Side-chain replacements in a nanobody against a DUF1330 protein

The starting design is a 122-residue nanobody modelled against a bacterial DUF1330 domain-containing protein. Every structure and binding outcome described here is a computational prediction rather than a measurement.

Target sequence: MSAYVVMIRERTLDQAEMTQYAKLATLAREGHEITPLVRYGALEVLEGANVEGCLIHQFPTTKDAQNWYHSAKYQEAVKHRHKGAKYSVLIVEGVEG

Starting nanobody: QVQLVESGGGVVQPGRSLRLSCAASGFTSSIYRMGWYRQAPGKQRELVASIFIRTGLTNYADSVKGRFTISRDNSKNTMYLQMNSLKPEDTAVYYCATETIYEFLFGTIIHWGQGTQVTVSS

Predicted complex (target, then binder):
Amino acid sequence: MSAYVVMIRERTLDQAEMTQYAKLATLAREGHEITPLVRYGALEVLEGANVEGCLIHQFPTTKDAQNWYHSAKYQEAVKHRHKGAKYSVLIVEGVEG
Amino acid sequence: QVQLVESGGGVVQPGRSLRLSCAASGFTSSIYRMGWYRQAPGKQRELVASIFIRTGLTNYADSVKGRFTISRDNSKNTMYLQMNSLKPEDTAVYYCATETIYEFLFGTIIHWGQGTQVTVSS
Repeated sequence: MSAYVVMIRERTLDQAEMTQYAKLATLAREGHEITPLVRYGALEVLEGANVEGCLIHQFPTTKDAQNWYHSAKYQEAVKHRHKGAKYSVLIVEGVEG
Repeated sequence: QVQLVESGGGVVQPGRSLRLSCAASGFTSSIYRMGWYRQAPGKQRELVASIFIRTGLTNYADSVKGRFTISRDNSKNTMYLQMNSLKPEDTAVYYCATETIYEFLFGTIIHWGQGTQVTVSS
């Protein structure tokens, strides 16, 4: 079953750190099968706290998503994301097999 | 070079109104979202209102819904924040912001204005 990484940016705190994150995270995609489905498109908050943006990437399996997240390249990138913005990030399994 | 010029801040009594303006210039890429953020002393910067350029979708913080209105003029790169029924808790530095997407980066870049002070006090 496909897996989905959902990233919700609640607040940007430091744009220079987020710019560095974007560069390093782009490099961290190498060697992983990642299909972008949503890349910070226009959104409407219907309920709950306000948020700035949402990204959704599809992976072939949950394990593939975990391998990407825990990869050395992504873990270097993520230090900048933690400094640069407040996010909620999760892996969720899809319904199709 | 990107420039964001804010105006319209000031000191007002509770219940009064202010209108903030933001002129954006110097962009070489499409702006896809514009908005207003605010930062009170000792607080994290928060998104107050935003508008997505292509769709016109707007979003507001719960604390300002029904009192604040974001809008754009017909030239696309100027936006306004009408702030009615102002409260002491609205006191903050207000920042105009624009957000662009660059095709070759997975992410967005936010450009910030210098900020304009809004003080609501009796």

Numbering runs sequentially along each chain, not by an antibody scheme. Residues belong to the binder unless marked as the target's.

CDR2 lies along target residues A42 to V45, with F52, T55 and L57 supplying packing and N59 hydrogen-bonding to the target backbone. In CDR1, Y32 rests against target Y40, and R33 sits near the similarly charged target R9. Framework Y37 hydrogen-bonds to target E52. In CDR3, E99 forms a salt bridge with target R9 and T108 hydrogen-bonds to it, while L105, F106, I109 and I110 reach the target's helices.

Each variant is made from and compared with the reference, the best design up to that point.

1. In comparison to the reference, the binder carrying I101V shows essentially no change in predicted affinity. This CDR3 position only grazes target R39 and Y40 with either side chain, so one carbon fewer probably matters little. A salt bridge appears between R33 and target E52, without evident benefit. The starting design remains the reference.

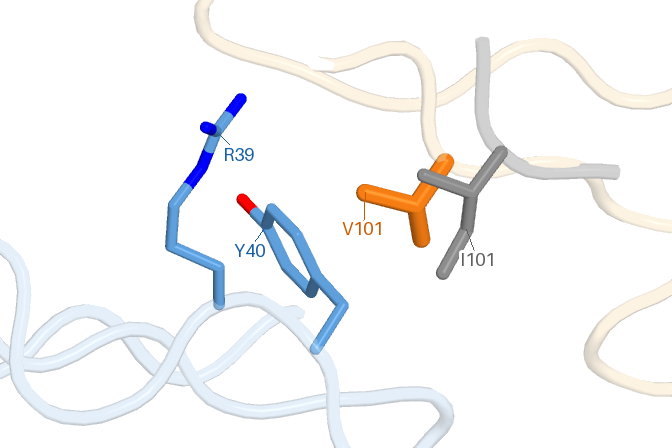
I101V beside target R39 and Y40, with the old side chain gray, the new one orange and target residues blue. Each close-up shows one of several predicted models, with close polar atoms joined by dashes; the description keeps to bonds found in a majority of the models.

2. Carrying T108S and I110L in CDR3, the binder is predicted to bind worse than the reference. T108 normally bonds to target R9 and leans on target Y40, while I110 lies against target T12 and bonds through its backbone to target Q15. The variant cannot be placed reliably, so its contacts are unknown. Both replacements remove beta branching, which may help shape the loop, but their effects cannot be separated. Neither is kept.

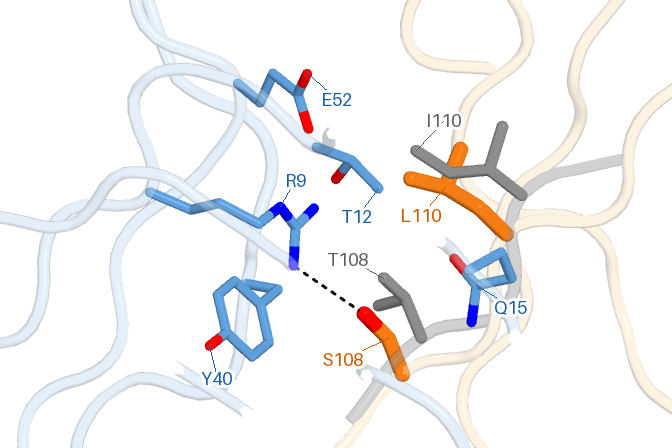
T108S and I110L with target R9, T12, Q15, Y40 and E52.

3. For predicted binding to the target, Y32N is strongly beneficial. Asparagine preserves this CDR1 position's hydrogen bond to the backbone of target Y40 while giving up the ring's packing. Elsewhere, R33 gains a salt bridge with target E52 and L57 meets target L43. The smaller residue may let neighbouring loops settle better; the salt bridge alone is an unlikely explanation, since variant 1 has it too. Y32N joins the reference.

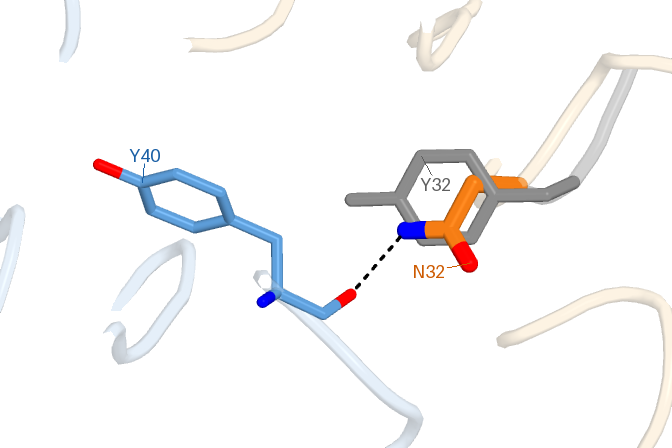
Y32N beside target Y40.

4. Relative to the reference, the binder carrying T108D shows a large loss of predicted affinity. Threonine here contacts target R9, Q15 and Y40, whereas aspartate yields no trustworthy model of the complex. An acid might seem a natural partner for target R9, but stripping water from a carboxylate beside the ring of target Y40 could cost more than that pairing returns. T108 stays.

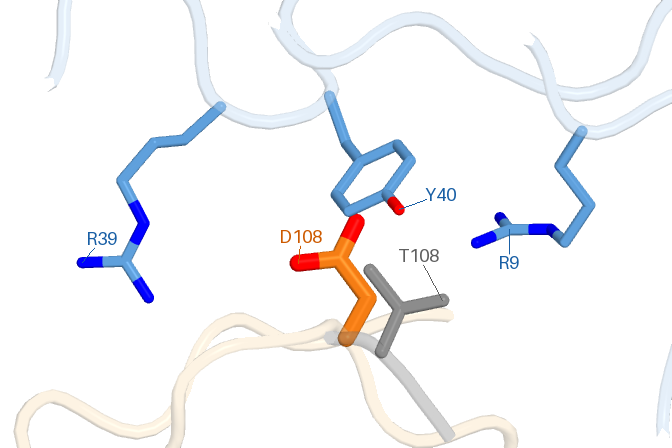
T108D with target R9, R39 and Y40.

5. With L57E in CDR2 and L105I in CDR3, the binder is expected to bind far worse than the reference. L57 covers target A42, L43 and E44, and L105 lies against target A22 and K23, with a backbone bond to target R39. No dependable arrangement emerges for the variant. Repulsion between the new glutamate and target E44 is plausible, although altered branching at 105 may contribute. Both are discarded.

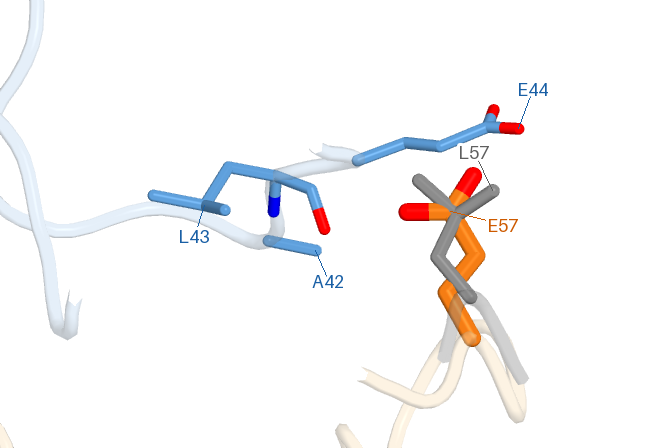
L57E with target A42, L43 and E44.

6. T108F is beneficial for modelled binding. Phenylalanine gives up threonine's hydrogen bond to target R9 but packs among target R9, T12, M18 and Y40, keeping the backbone bond to target Q15. The ring appears to fill a pocket that threonine only partly occupies. The loop also shifts: L105 reaches target R29 and P36 and moves its backbone bond from target R39 to target H57, while F106 loses its bond to target T26. T108F is carried forward.

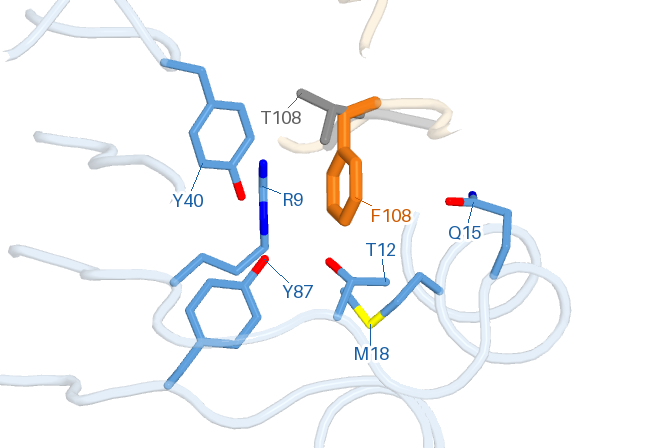
T108F among target R9, T12, Q15, M18, Y40 and Y87.

7. Compared with the reference, the variant carrying R33G and G107R shows a steep drop in computed affinity. R33 holds target E52 through a salt bridge, packing and a hydrogen bond to its backbone, all of which need a side chain. G107 only brushes target A22, and arginine there may crowd or strain CDR3. The variant's placement is too uncertain to tell these causes apart, and the reference stands.

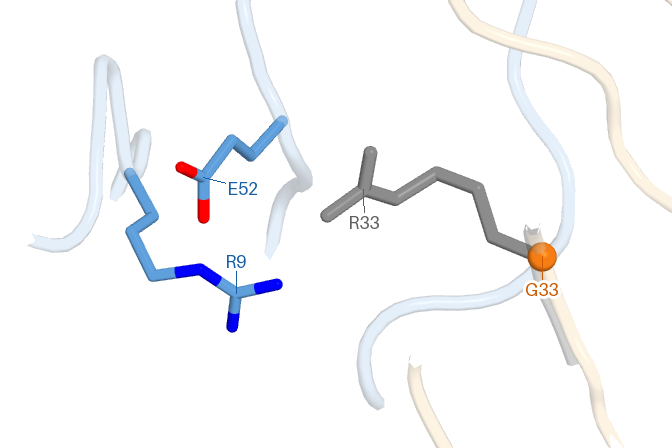
R33G with target R9 and E52.

8. Carrying E99V, the binder is predicted to bind far worse than the reference. The salt bridge to target R9 disappears, and valine finds no lasting partner. N32 also loses its bond to target Y40, and new contacts along CDR3 do not compensate. The acid probably helps the binder accommodate the positive charge of target R9 so near R33. E99 is retained.

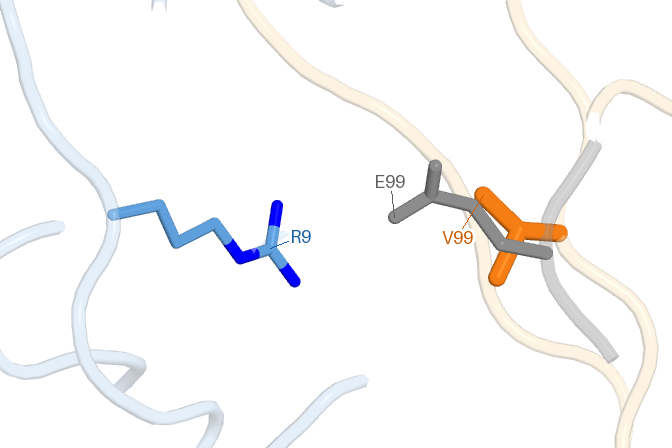
E99V beside target R9.

9. For predicted binding, R33N with F108L is strongly detrimental. Asparagine hardly reaches target E52 and cannot form the salt bridge. Leucine keeps the packing against target Y40 but loses target R9, T12 and M18, suggesting that it is too small for the pocket. Either loss could account for the outcome, and neither replacement is kept.

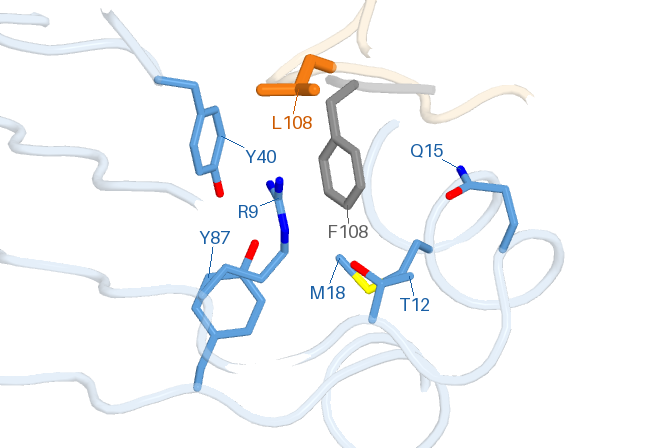
F108L among target R9, T12, Q15, M18, Y40 and Y87.

10. Against the reference, the binder carrying E103D shows about the same predicted affinity. Glutamate at this CDR3 position only skims target R39; with aspartate, the binder's backbone hydrogen-bonds to it. The charge is conserved, and the added bond brings no clear advantage. The reference is unchanged.

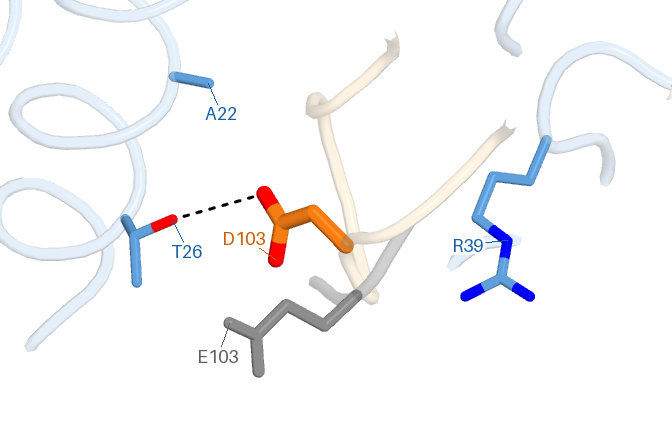
E103D with target A22, T26 and R39.

11. Carrying N59P in CDR2, the binder is expected to bind like the reference. Proline cannot reproduce asparagine's hydrogen bonds to the backbone of target L43 and V45. New framework contacts, from Q44 to target R11 and from L47 to target N50, may offset the loss. N59 stays.

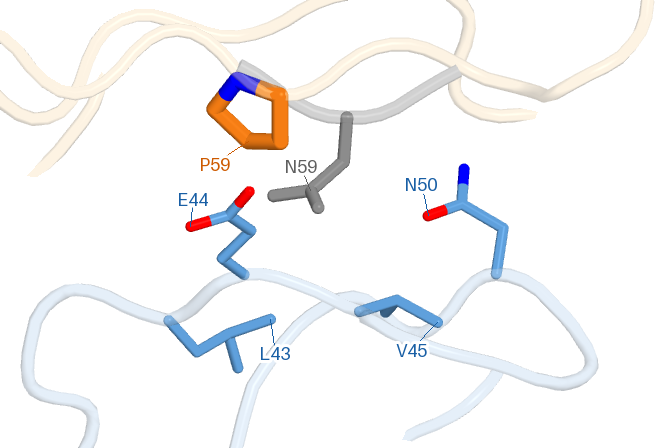
N59P with target L43, E44, V45 and N50.

12. For modelled binding, I110Y is neutral. Tyrosine trades packing against target T12 for hydrogen bonds to target R9 and E52, and the backbone bond to target Q15 persists. Meanwhile, Y37 and L47 lose hold of target E52, so gains and losses may cancel. I110 is retained.

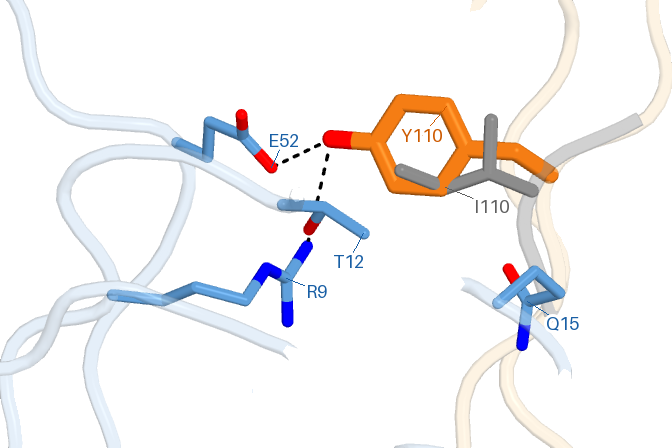
I110Y with target R9, T12, Q15 and E52.

13. In comparison to the reference, the binder carrying N32S, I101V, E103D and F104D shows a gain in predicted affinity. S32 loses the bond to target Y40, against which V101 still packs. D103 now forms a salt bridge with target R39, and D104 keeps its position's backbone bond to that arginine. A more acidic loop plausibly suits this basic patch. I101V and E103D were each neutral on earlier references, so the gain may come from the other two or from the combination. All four are carried forward.

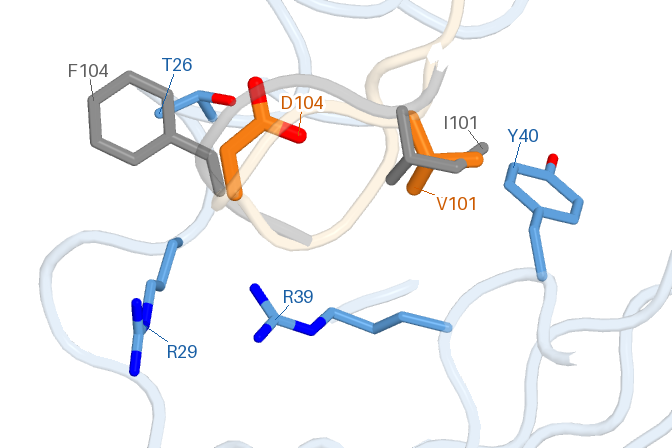
F104D and I101V with target T26, R29, R39 and Y40.

14. With L57I and I109N, the binder is predicted to bind better than the reference. I57 keeps contact with target E44 but releases target A42 and L43. N109 still lies against target Q15 and adds a hydrogen bond, as one amide can with another. That bond is the more visible explanation, although neither replacement is tested alone. Both join the reference.

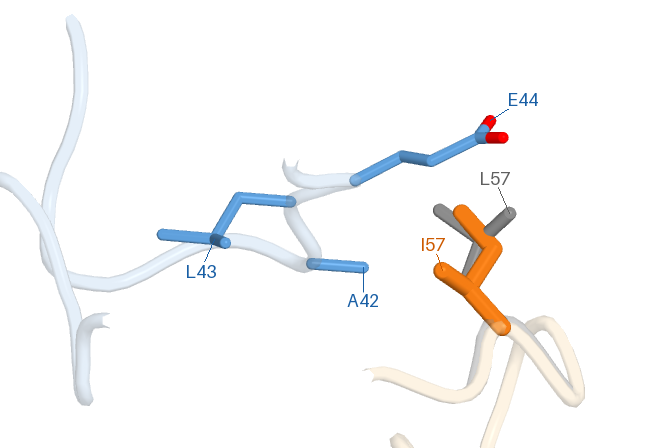
L57I with target A42, L43 and E44.

15. For computed binding, the combination of D103Y, D104Q, L105T and F108Y is detrimental. Y103 still touches target R39 but cannot pair with its charge, and Q104 has no stable contact. T105 abandons leucine's packing among target R29, I34, P36 and H57, while F106 moves from target M7, Y21 and A25 toward target R29, P36 and R39. Y108 retains the ring's contacts and adds a bond to target T12, so the damage more likely arises at 103 to 105. None is kept.

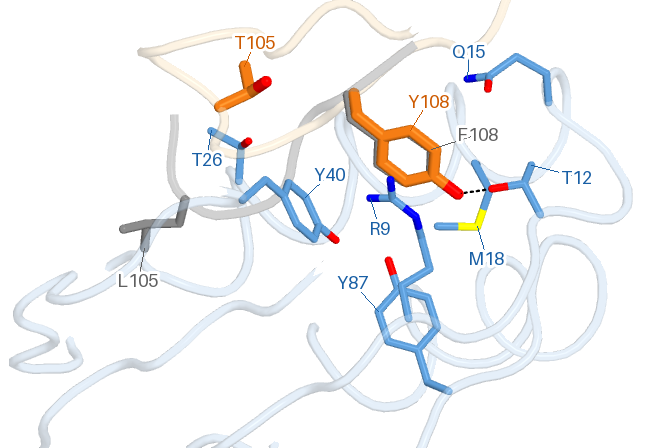
F108Y and L105T with target R9, T12, Q15, M18, T26, Y40 and Y87.

16. Relative to the reference, the binder carrying D103E and F108S shows a loss of predicted affinity. E103 makes a backbone bond to target R39 in place of the salt bridge. S108 hydrogen-bonds to target R9 but retains only target Y40 as a packing partner. Since exchanging the two acids was neutral in variant 10, the missing ring is the likelier cause. The reference stands.

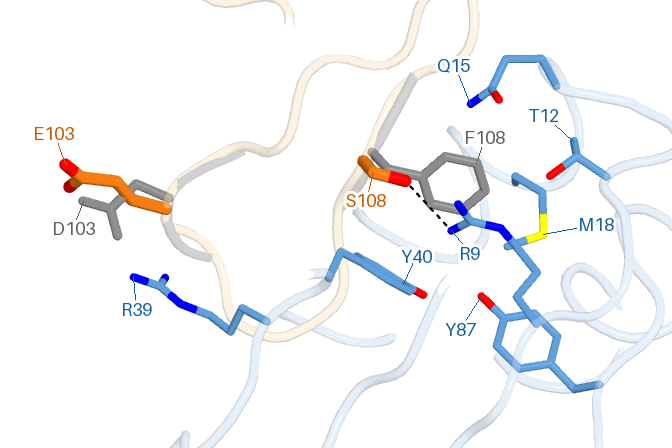
F108S and D103E with target R9, T12, Q15, M18, R39, Y40 and Y87.

17. Carrying I57L, V101I, F108S and N109I, the binder is expected to bind far worse than the reference. L57 and I101 broaden their packing, but S108 is left with only a hydrogen bond to target R9, and I109 rests on target T19. Both 108 and 109 lose their bonds to target Q15. Emptying the pocket while releasing that helix residue probably outweighs the added packing, though no single replacement is isolated. All four are discarded.

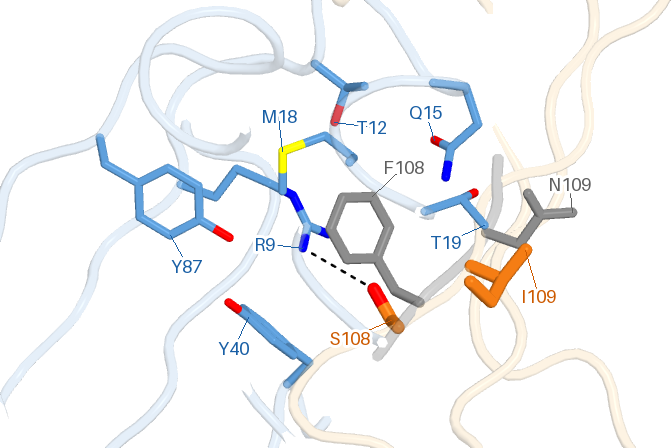
F108S and N109I with target R9, T12, Q15, M18, T19, Y40 and Y87.

The best design overall is variant 14, which differs from the start by Y32S, L57I, I101V, E103D, F104D, T108F and I109N. It is predicted to bind far better than the starting design, and its interface is modelled with confidence.

Final nanobody: QVQLVESGGGVVQPGRSLRLSCAASGFTSSISRMGWYRQAPGKQRELVASIFIRTGITNYADSVKGRFTISRDNSKNTMYLQMNSLKPEDTAVYYCATETVYDDLFGFNIHWGQGTQVTVSS

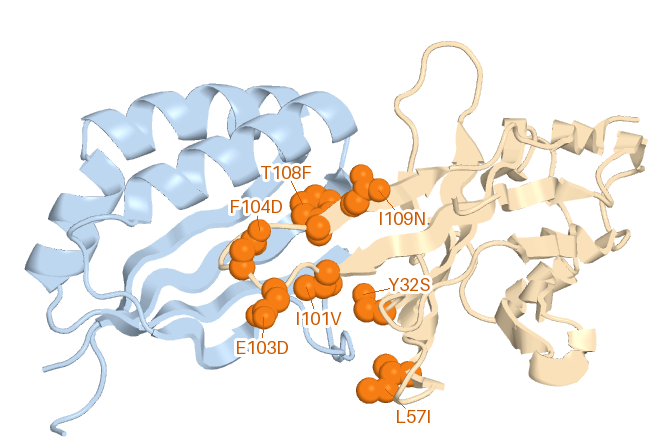
The final complex, with the target pale blue, the binder pale orange and side chains that differ from the start as orange spheres.

Against this target, the predictions favor a CDR3 with large hydrophobic anchors. Phenylalanine at 108, among target R9, T12, M18 and Y40, has the most direct support. The model also seats L105 against target I34 and P36, and F106 against target M7, Y21, L55 and W68, although F106 is never varied.

Around these anchors, the predictions favor complementary polar groups: E99 for target R9, R33 for target E52, acids at 103 and 104 near target R39, and an amide at 109 for target Q15. Of these, only E99 is shown to matter by a single replacement. A small polar residue is preferred to tyrosine at 32, and an aliphatic one suits 57, while 59, 101 and 110 each tolerate some change. The changes to avoid, by these predictions, are an acid at 108 and loss of the acid at 99. Combined replacements also argue against shrinking F108 or L105, removing R33, or placing a negative charge at 57 beside target E44.